# Side-chain substitutions in a minibinder against an Aquitalea heme NO-binding domain

A lysine next to the target's N terminus is the landmark of this site: in the starting model, the binder meets it with salt bridges, side-chain packing and a backbone hydrogen bond. The target is a heme NO-binding domain-containing protein from Aquitalea, possibly a single domain of it, and the binder is a three-helix design of 70 residues.

Target sequence: MKGVVFTEFMEMVEARFSAEMVDDIIDDAQIKSGGAYTAVGNYPFAELVAMITALSRRSGMSASELIFHFGHYLFGRFALLYPYSIQSCSSSFMVFEGIEKHIHVEVQKLYPDAQLPDIQVVERDDRRMILLYRSPRCLAPLATGLIQGALDHFSEQGRITTELLNAEGSEVRFTVELL

Starting binder: GKSIKEQFYSLLEEAKKAAKEKDKEKFDKALDKMMELVEKAAEREEPDPSFGYMYFLLLILAFEYDEIFQ

Modelled complex:
Amino acid sequence: MKGVVFTEFMEMVEARFSAEMVDDIIDDAQIKSGGAYTAVGNYPFAELVAMITALSRRSGMSASELIFHFGHYLFGRFALLYPYSIQSCSSSFMVFEGIEKHIHVEVQKLYPDAQLPDIQVVERDDRRMILLYRSPRCLAPLATGLIQGALDHFSEQGRITTELLNAEGSEVRFTVELL
Amino acid sequence: GKSIKEQFYSLLEEAKKAAKEKDKEKFDKALDKMMELVEKAAEREEPDPSFGYMYFLLLILAFEYDEIFQ
């Protein structure tokens, strides 16, 4: 896993908890790197899991809630750093259609034989969008956080429902309904 | 000279080739340069809406790095 994932996670923890919490979870997780991640480095996924576990113990929040917060944070980062990608969108639904349009083709070309994460807009009208999400890491809470971040950005009130399409949760249907 | 967008897609083709050949070193070099370009686009406030989606693509590749080389 590339270090940019770890640096973004630690930035989320600092922003939504504290700099002290960052230090505490690094110590608790006994991270081999000591939390000295570089964006270009490669690090075990297990170190991210260890930090999430430590944060869960200290905050009293579940791992799923924390992964949701990470997704929500990442949407905010996207909106802050790349405002022109969102400025042309009038709704959260347009953002996810843009993600599908720009990313789906490139992911398929990269690894036609590999199971890379993918988001497809299966169905959409003015009030309802259905997304099909595939991820080998089973990160449905992360995707839920991204969707809620988009809803919040556009001041939209919506209900997100999830349906696991397989037992391990690597294929998930999201139904997003505007209230 | 090539635009940031043209340089990014050229590097993406290099990364695709490196991944197909299972060449981690070439893939990492291409990926690192792509991240640099997308960060440069953000710093310069490049008005092309595609740069945010390139950032999401890079995050996906960063999350799933190990799956690429299994």
């Amino acid at each position: 896993m590339k270090g940019v994932v770890f640096t973004e996670f630690m930035e989320m923890v600092e922003a939504r908890f504290s700099a002290e919490m960052v230090d505490d979870i690094i110590d608790d997780a006994q991270i081999k790197s000591g939390g000295a991640y570089t964006a270009v480095g490669n690090y075990p996924f297990a170190e991210l899991v260890a930090m999430i576990t430590a944060l869960s113990r200290r905050s009293g929040m579940s791992a799923s809630e924390l992964i949701f917060h990470f997704g929500h944070y990442l949407f905010g980062r996207f909106a802050l750093l790349y405002p022109y990608s969102i400025q042309s969108c009038s709704s959260s639904f347009m953002v996810f259609e843009g993600i599908e349009k720009h990313i789906h083709v490139e992911v398929q070309k990269l690894y036609p034989d590999a199971q890379l994460p993918d988001i497809q807009v299966v169905e959409r009208d003015d009030r309802r969008m259905i997304l099909l999400y595939r991820s080998p890491r089973c990160l449905a809470p992360l995707a839920t956080g991204l969707i809620q971040g988009a809803l919040d950005h556009f001041s939209e009130q919506g209900r997100i429902t999830t349906e696991l399409l397989n037992a391990e949760g690597s294929e998930v249907r999201f139904t997003v309904e505007l209230l | 000279g090539k635009s940031i967008k043209e340089q990014f897609y050229s590097l993406l083709e290099e990364a695709k080739k490196a991944a197909k050949e299972k060449d981690k070193e070439k893939f990492d070099k291409a990926l690192d340069k792509m991240m640099e370009l997308v960060e440069k686009a953000a710093e310069r406030e490049e008005p092309d809406p595609s740069f945010g989606y390139m950032y999401f693509l890079l995050l996906i590749l960063a999350f799933e790095y190990d799956e690429i080389f299994q």

Every structure here is predicted, and every binding outcome is inferred from those models without any measurement. Each round makes substitutions in the template, meaning the best design so far.

## Round 1: A19I and Y65K

Q: Binder A19, in helix 1, touches target Y111, while Y65, in helix 3, rests against target K2 and N42. What do A19I and Y65K do?

A: Predicted binding is improved, and both substitutions enter the template. I19 reaches target L110 as well as Y111, and K65 stays against target K2 while hydrogen bonding to N42. The added nonpolar contact, the new bond or both may be responsible.

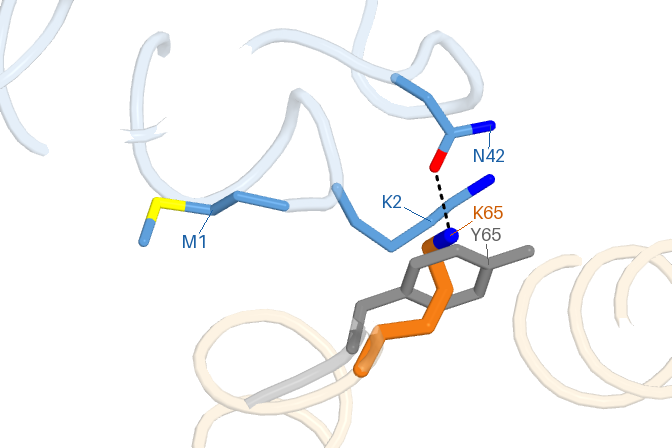
Y65K beside target M1, K2 and N42, with the old side chain in gray, the new one in orange and target residues in blue. Only one of the repeated predictions is pictured each time, with dashes for its possible hydrogen bonds; some don't hold up in repeat predictions, and the text doesn't count them.

## Round 2: L12P and V38R

Q: Binder L12, in helix 1, lies against target E106 and L110. V38, in helix 2, touches target Y82 and hydrogen bonds to it through the backbone. How do L12P and V38R fare?

A: They come out far behind in the prediction and are dropped. P12 only grazes the leucine's partners, and R38, though still on target Y82, sits near the positive target R77. Proline probably disturbs the helix, and charge repulsion may add to the cost.

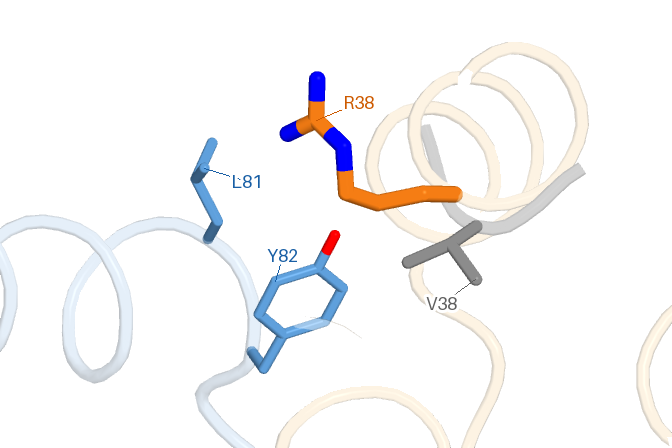
V38R beside target L81 and Y82.

## Round 3: L57K and F63D

Q: In binder helix 3, L57 contacts target I103 and E106, and F63 sits among target M1, V5, R137 and L139. What follows from L57K and F63D?

A: Predicted binding is greatly reduced, so the template stands. The variant cannot be placed reliably on the target, leaving no contacts to interpret. Both substitutions put a charge into largely nonpolar surroundings, where shedding its water is likely to be costly.

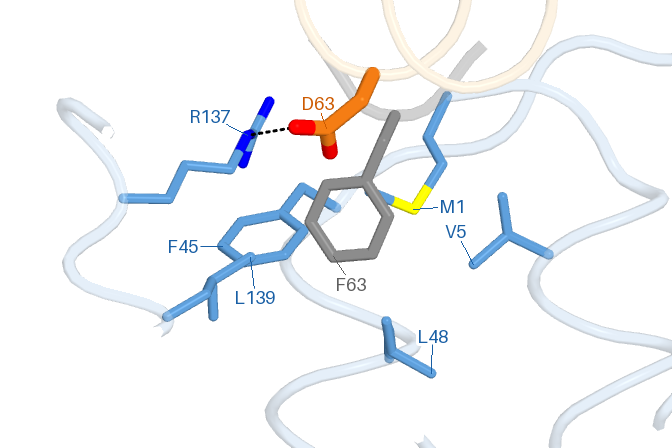
F63D with target M1, V5, F45, L48, R137 and L139.

## Round 4: K16Y and A62V

Q: Binder K16, in helix 1, forms a salt bridge with target E106 and touches L110 and the like-charged K109. A62, in helix 3, lies against target K2, their backbones hydrogen bonded. What happens with K16Y and A62V?

A: The pair is inferior by the score and is not kept. Y16 contacts target Y111 and L116, giving up the salt bridge, while V62 touches target K2 without the backbone bond. Those losses may outweigh the hydrogen bonds that binder E13 and E64 gain.

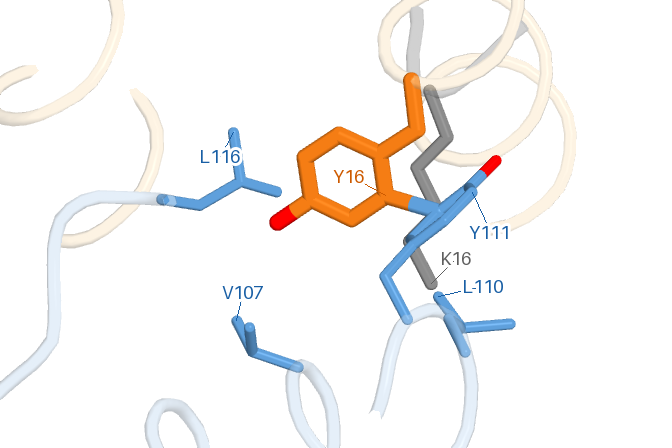
K16Y with target V107, L110, Y111 and L116, the old binder laid onto the new pose.

## Round 5: A42V and Y53H

Q: Binder A42, in helix 2, meets target L81 and Y82, and Y53, in helix 3, spans target S85, G98, I99 and H102. Where do A42V and Y53H leave the design?

A: It falls far behind in the prediction, and neither is retained. V42 keeps the same neighbors, H53 no longer reaches target S85, and binder V38 loses its backbone bond to target Y82. Histidine may fill the tyrosine's space poorly, or valine may push helix 2 out of position.

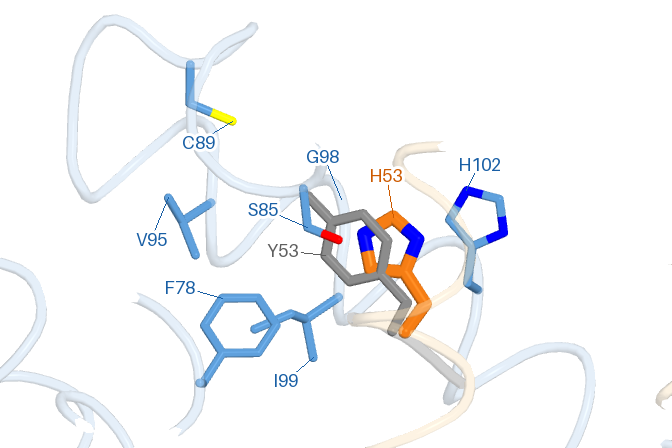
Y53H among target F78, S85, G98, I99 and H102.

## Round 6: L57Y

Q: Binder L57 lies against target I103 and E106. What does L57Y do on its own?

A: It is predicted to impair binding, so leucine stays. Y57 touches target I103, V107 and P117 and hydrogen bonds to the P117 backbone. Other contacts shift, however, and binder F56 loses target I103. The larger ring seems to gain its contacts at the expense of its neighbors' fit.

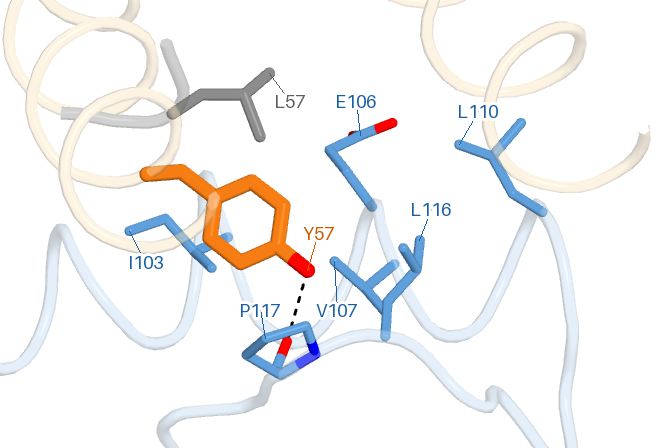
L57Y with target I103, E106, V107 and P117.

## Round 7: F56W and F63Y

Q: In binder helix 3, F56 nestles among target F78, I99, I103 and L146, and F63 among target M1, V5, R137 and L139. What comes of F56W and F63Y?

A: Predicted binding is essentially unchanged, and the template keeps its phenylalanines. Each new ring holds the same partners as the old one. Both pockets appear to accept a somewhat larger aromatic group, although opposing effects could be cancelling.

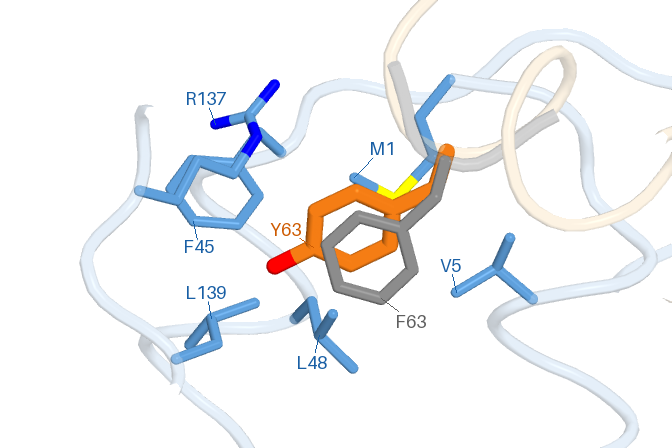
F63Y with target M1, V5, F45, L48, R137 and L139.

## Round 8: D48Y and D66A

Q: Binder D48, in the loop before helix 3, has no lasting contact with the target. D66, in helix 3, hydrogen bonds to the backbone of target M1. What is the effect of D48Y and D66A?

A: The variant is far inferior by the score and is discarded. Its position on the target is uncertain, so contacts cannot explain the result. Alanine cannot make the aspartate's side-chain bond, and the loop aspartate might help shape the binder itself.

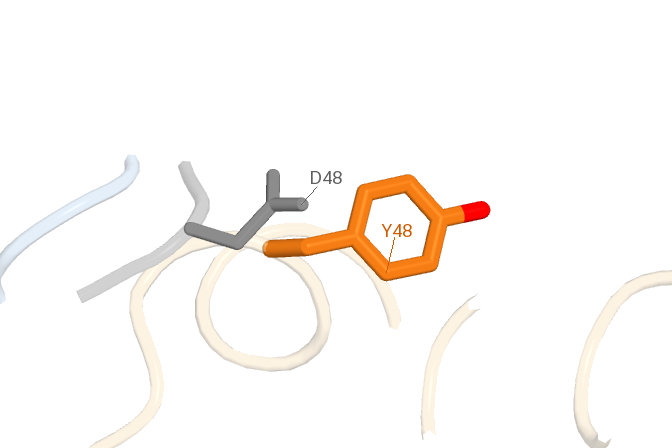
D48Y, with the variant laid onto the earlier design's pose and no target residue near enough to draw.

## Round 9: Y53T and A62L

Q: Binder Y53 contacts target S85, G98, I99 and H102, and A62 pairs its backbone with that of target K2. How does the design respond to Y53T and A62L?

A: Predicted binding is sharply reduced, and the template holds. T53 retains only target H102, while L62 touches target K2 and V4 but lacks the backbone bond. Together with rounds 4 and 5, this suggests that binder position 53 needs bulk and position 62 has little room, though neither is tested alone.

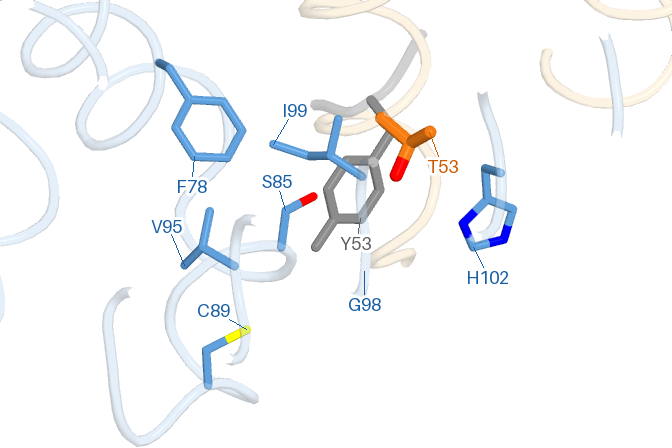
Y53T among target F78, S85, G98, I99 and H102.

## Round 10: F51M

Q: Binder F51, early in helix 3, leans on target Y82. What does F51M bring?

A: It is predicted to improve binding and joins the template. M51 still touches target Y82, and among several shifts elsewhere, binder Y9, I19 and M35 pick up target E106, D113 and A39, respectively. A flexible side chain may let the binder settle more comfortably, but the local contact alone does not explain the gain.

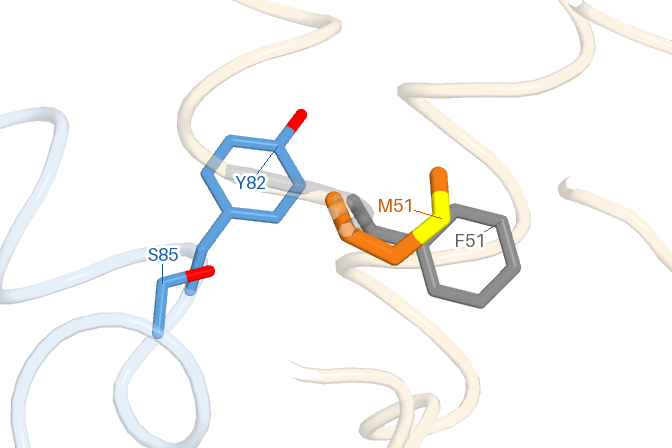
F51M beside target Y82 and S85.

## Round 11: Y9E and Y55W

Q: Binder Y9, in helix 1, touches target E106. Y55, in helix 3, hydrogen bonds to target E8 and rests on Y82. How do Y9E and Y55W compare?

A: They come out behind in the prediction and are left out. E9 makes no consistent contact, and W55 spreads over target R77, F78, L81 and Y82 but loses the bond to E8. That bond may matter more than extra packing, and a glutamate may also be unwelcome near target E106.

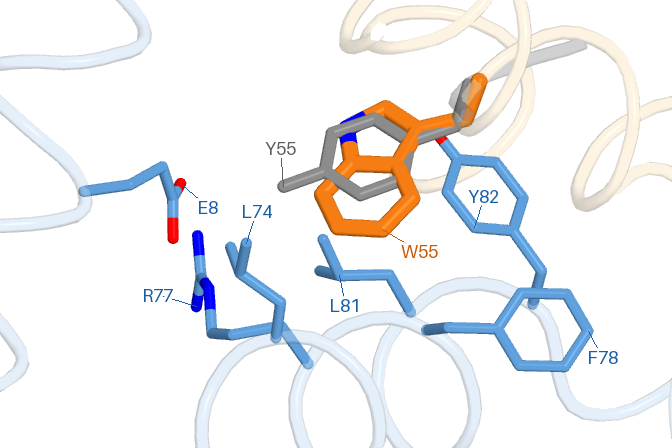
Y55W with target E8, R77, F78, L81 and Y82.

## Round 12: I68W

Q: Binder I68, near the end of helix 3, sits against target A114 and L116. What happens with I68W?

A: This single substitution is predicted to impair binding severely, so isoleucine remains. W68 keeps target L116 and trades A114 for L110, while binder E67 gains a salt bridge with target R137. These contacts do not account for so large a drop; the ring may simply be too bulky beside this target loop.

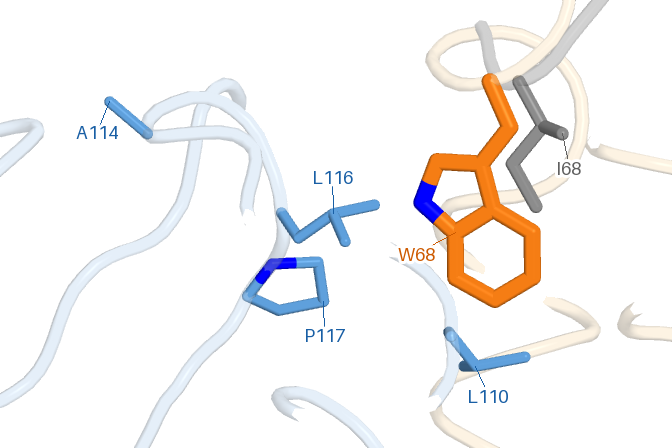
I68W with target L110, A114, L116 and P117.

## Round 13: M35I and E46D

Q: Binder M35, in helix 2, contacts target V4, A39 and V40, and E46, in the following loop, just brushes target Y84. What do M35I and E46D change?

A: The pair is superior by the score and is carried forward. I35 keeps the methionine's partners and adds target K2, while D46 remains at the fringe. Binder M51 also gains a backbone hydrogen bond to target S85. Snugger packing by isoleucine is plausible, but its share cannot be separated from the loop substitution's.

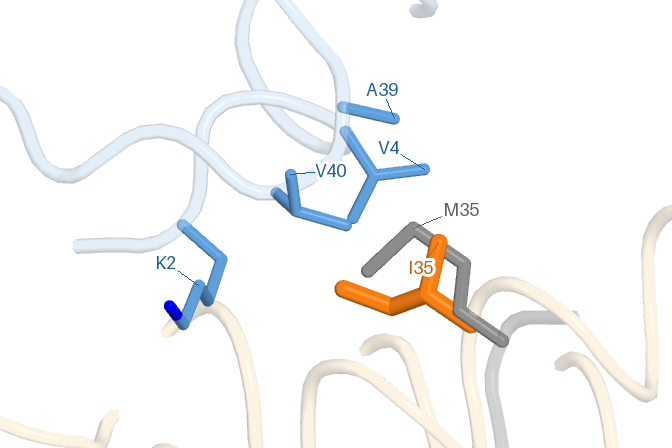
M35I with target K2, V4, A39 and V40.

## Round 14: D28Y and F56Y

Q: Binder D28, in helix 2, makes a salt bridge with target K2 and a hydrogen bond to N42. Binder F56 lies among target L74, F78, I103 and L146. How do D28Y and F56Y turn out?

A: Predicted binding is greatly reduced, and both are dropped. Y28 loses both polar links. Y56 keeps the ring's contacts and hydrogen bonds to the backbone of target L74 and F75. The lost links are a likely cause, although burying a hydroxyl may be costly even when it finds partners.

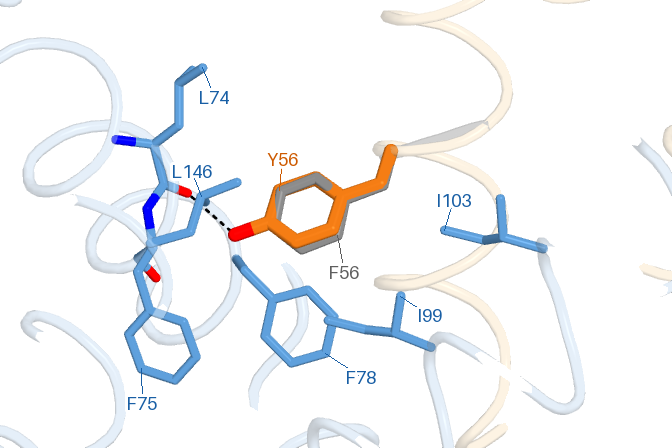
F56Y among target L74, F75, F78, I103 and L146.

## Round 15: D32I and K65T

Q: Binder D32, in helix 2, forms a salt bridge with target K2 and touches V40. Binder K65 lies along target K2 and hydrogen bonds to N42. What results from D32I and K65T?

A: The variant comes out behind in the prediction, leaving the template as it is. I32 still touches target V40 and T65 target K2, but both polar interactions vanish, as does the bond from binder D28 to target N42. Packing alone apparently cannot replace this network.

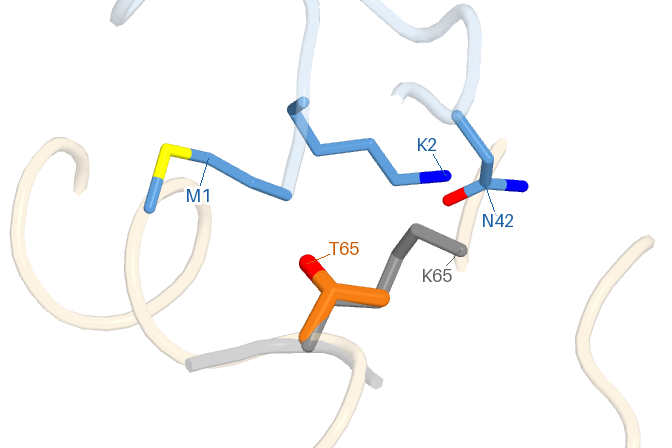
K65T beside target M1, K2 and N42.

## The final design: A19I, M35I, E46D, F51M and Y65K

The best design overall is the template from round 13, which also carries the substitutions of rounds 1 and 10. Its predicted binding is greatly improved over the start, and its interface is modelled with confidence.

Final binder: GKSIKEQFYSLLEEAKKAIKEKDKEKFDKALDKMIELVEKAAEREDPDPSMGYMYFLLLILAFEKDEIFQ

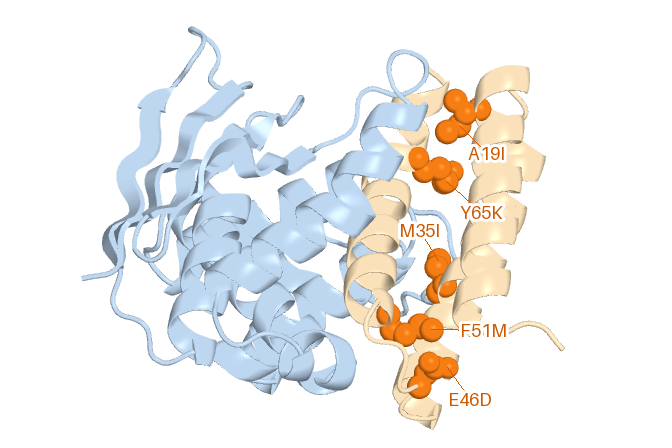
The whole final complex, with the target in pale blue, the binder in pale orange and the side chains that differ from the start as orange spheres.

## What this target wants from a binder

The predictions favor a largely nonpolar face on binder helix 3. Y53 lies against target G98, I99 and H102, F56 among target L74, F78, I103 and L146, and F63 among target M1, V5 and L139. Large aromatic side chains suit these positions, and tryptophan at 56 together with tyrosine at 63 is tolerated. Elsewhere, single substitutions favor leaner side chains: methionine over phenylalanine at 51, leucine over tyrosine at 57 and, strongly, isoleucine over tryptophan at 68. Isoleucines at 19 and 35 extend the packing, though each arrives with a second substitution.

The favored designs also keep a polar network around the target's N terminus. Binder D28 and D32 pair with target K2, a small A62 allows the backbone bond to that lysine, D28 and K65 bond to target N42, and D66 bonds to the backbone of target M1. Farther away, binder K16 pairs with target E106, and binder Y55 with target E8.

The predictions disfavor variants that trade these polar links for packing, put charges at binder positions 57 and 63, shrink 53, enlarge 62, place proline in helix 1 or bring arginine near target R77. These warnings come from paired substitutions, so the cost of each one alone remains an inference.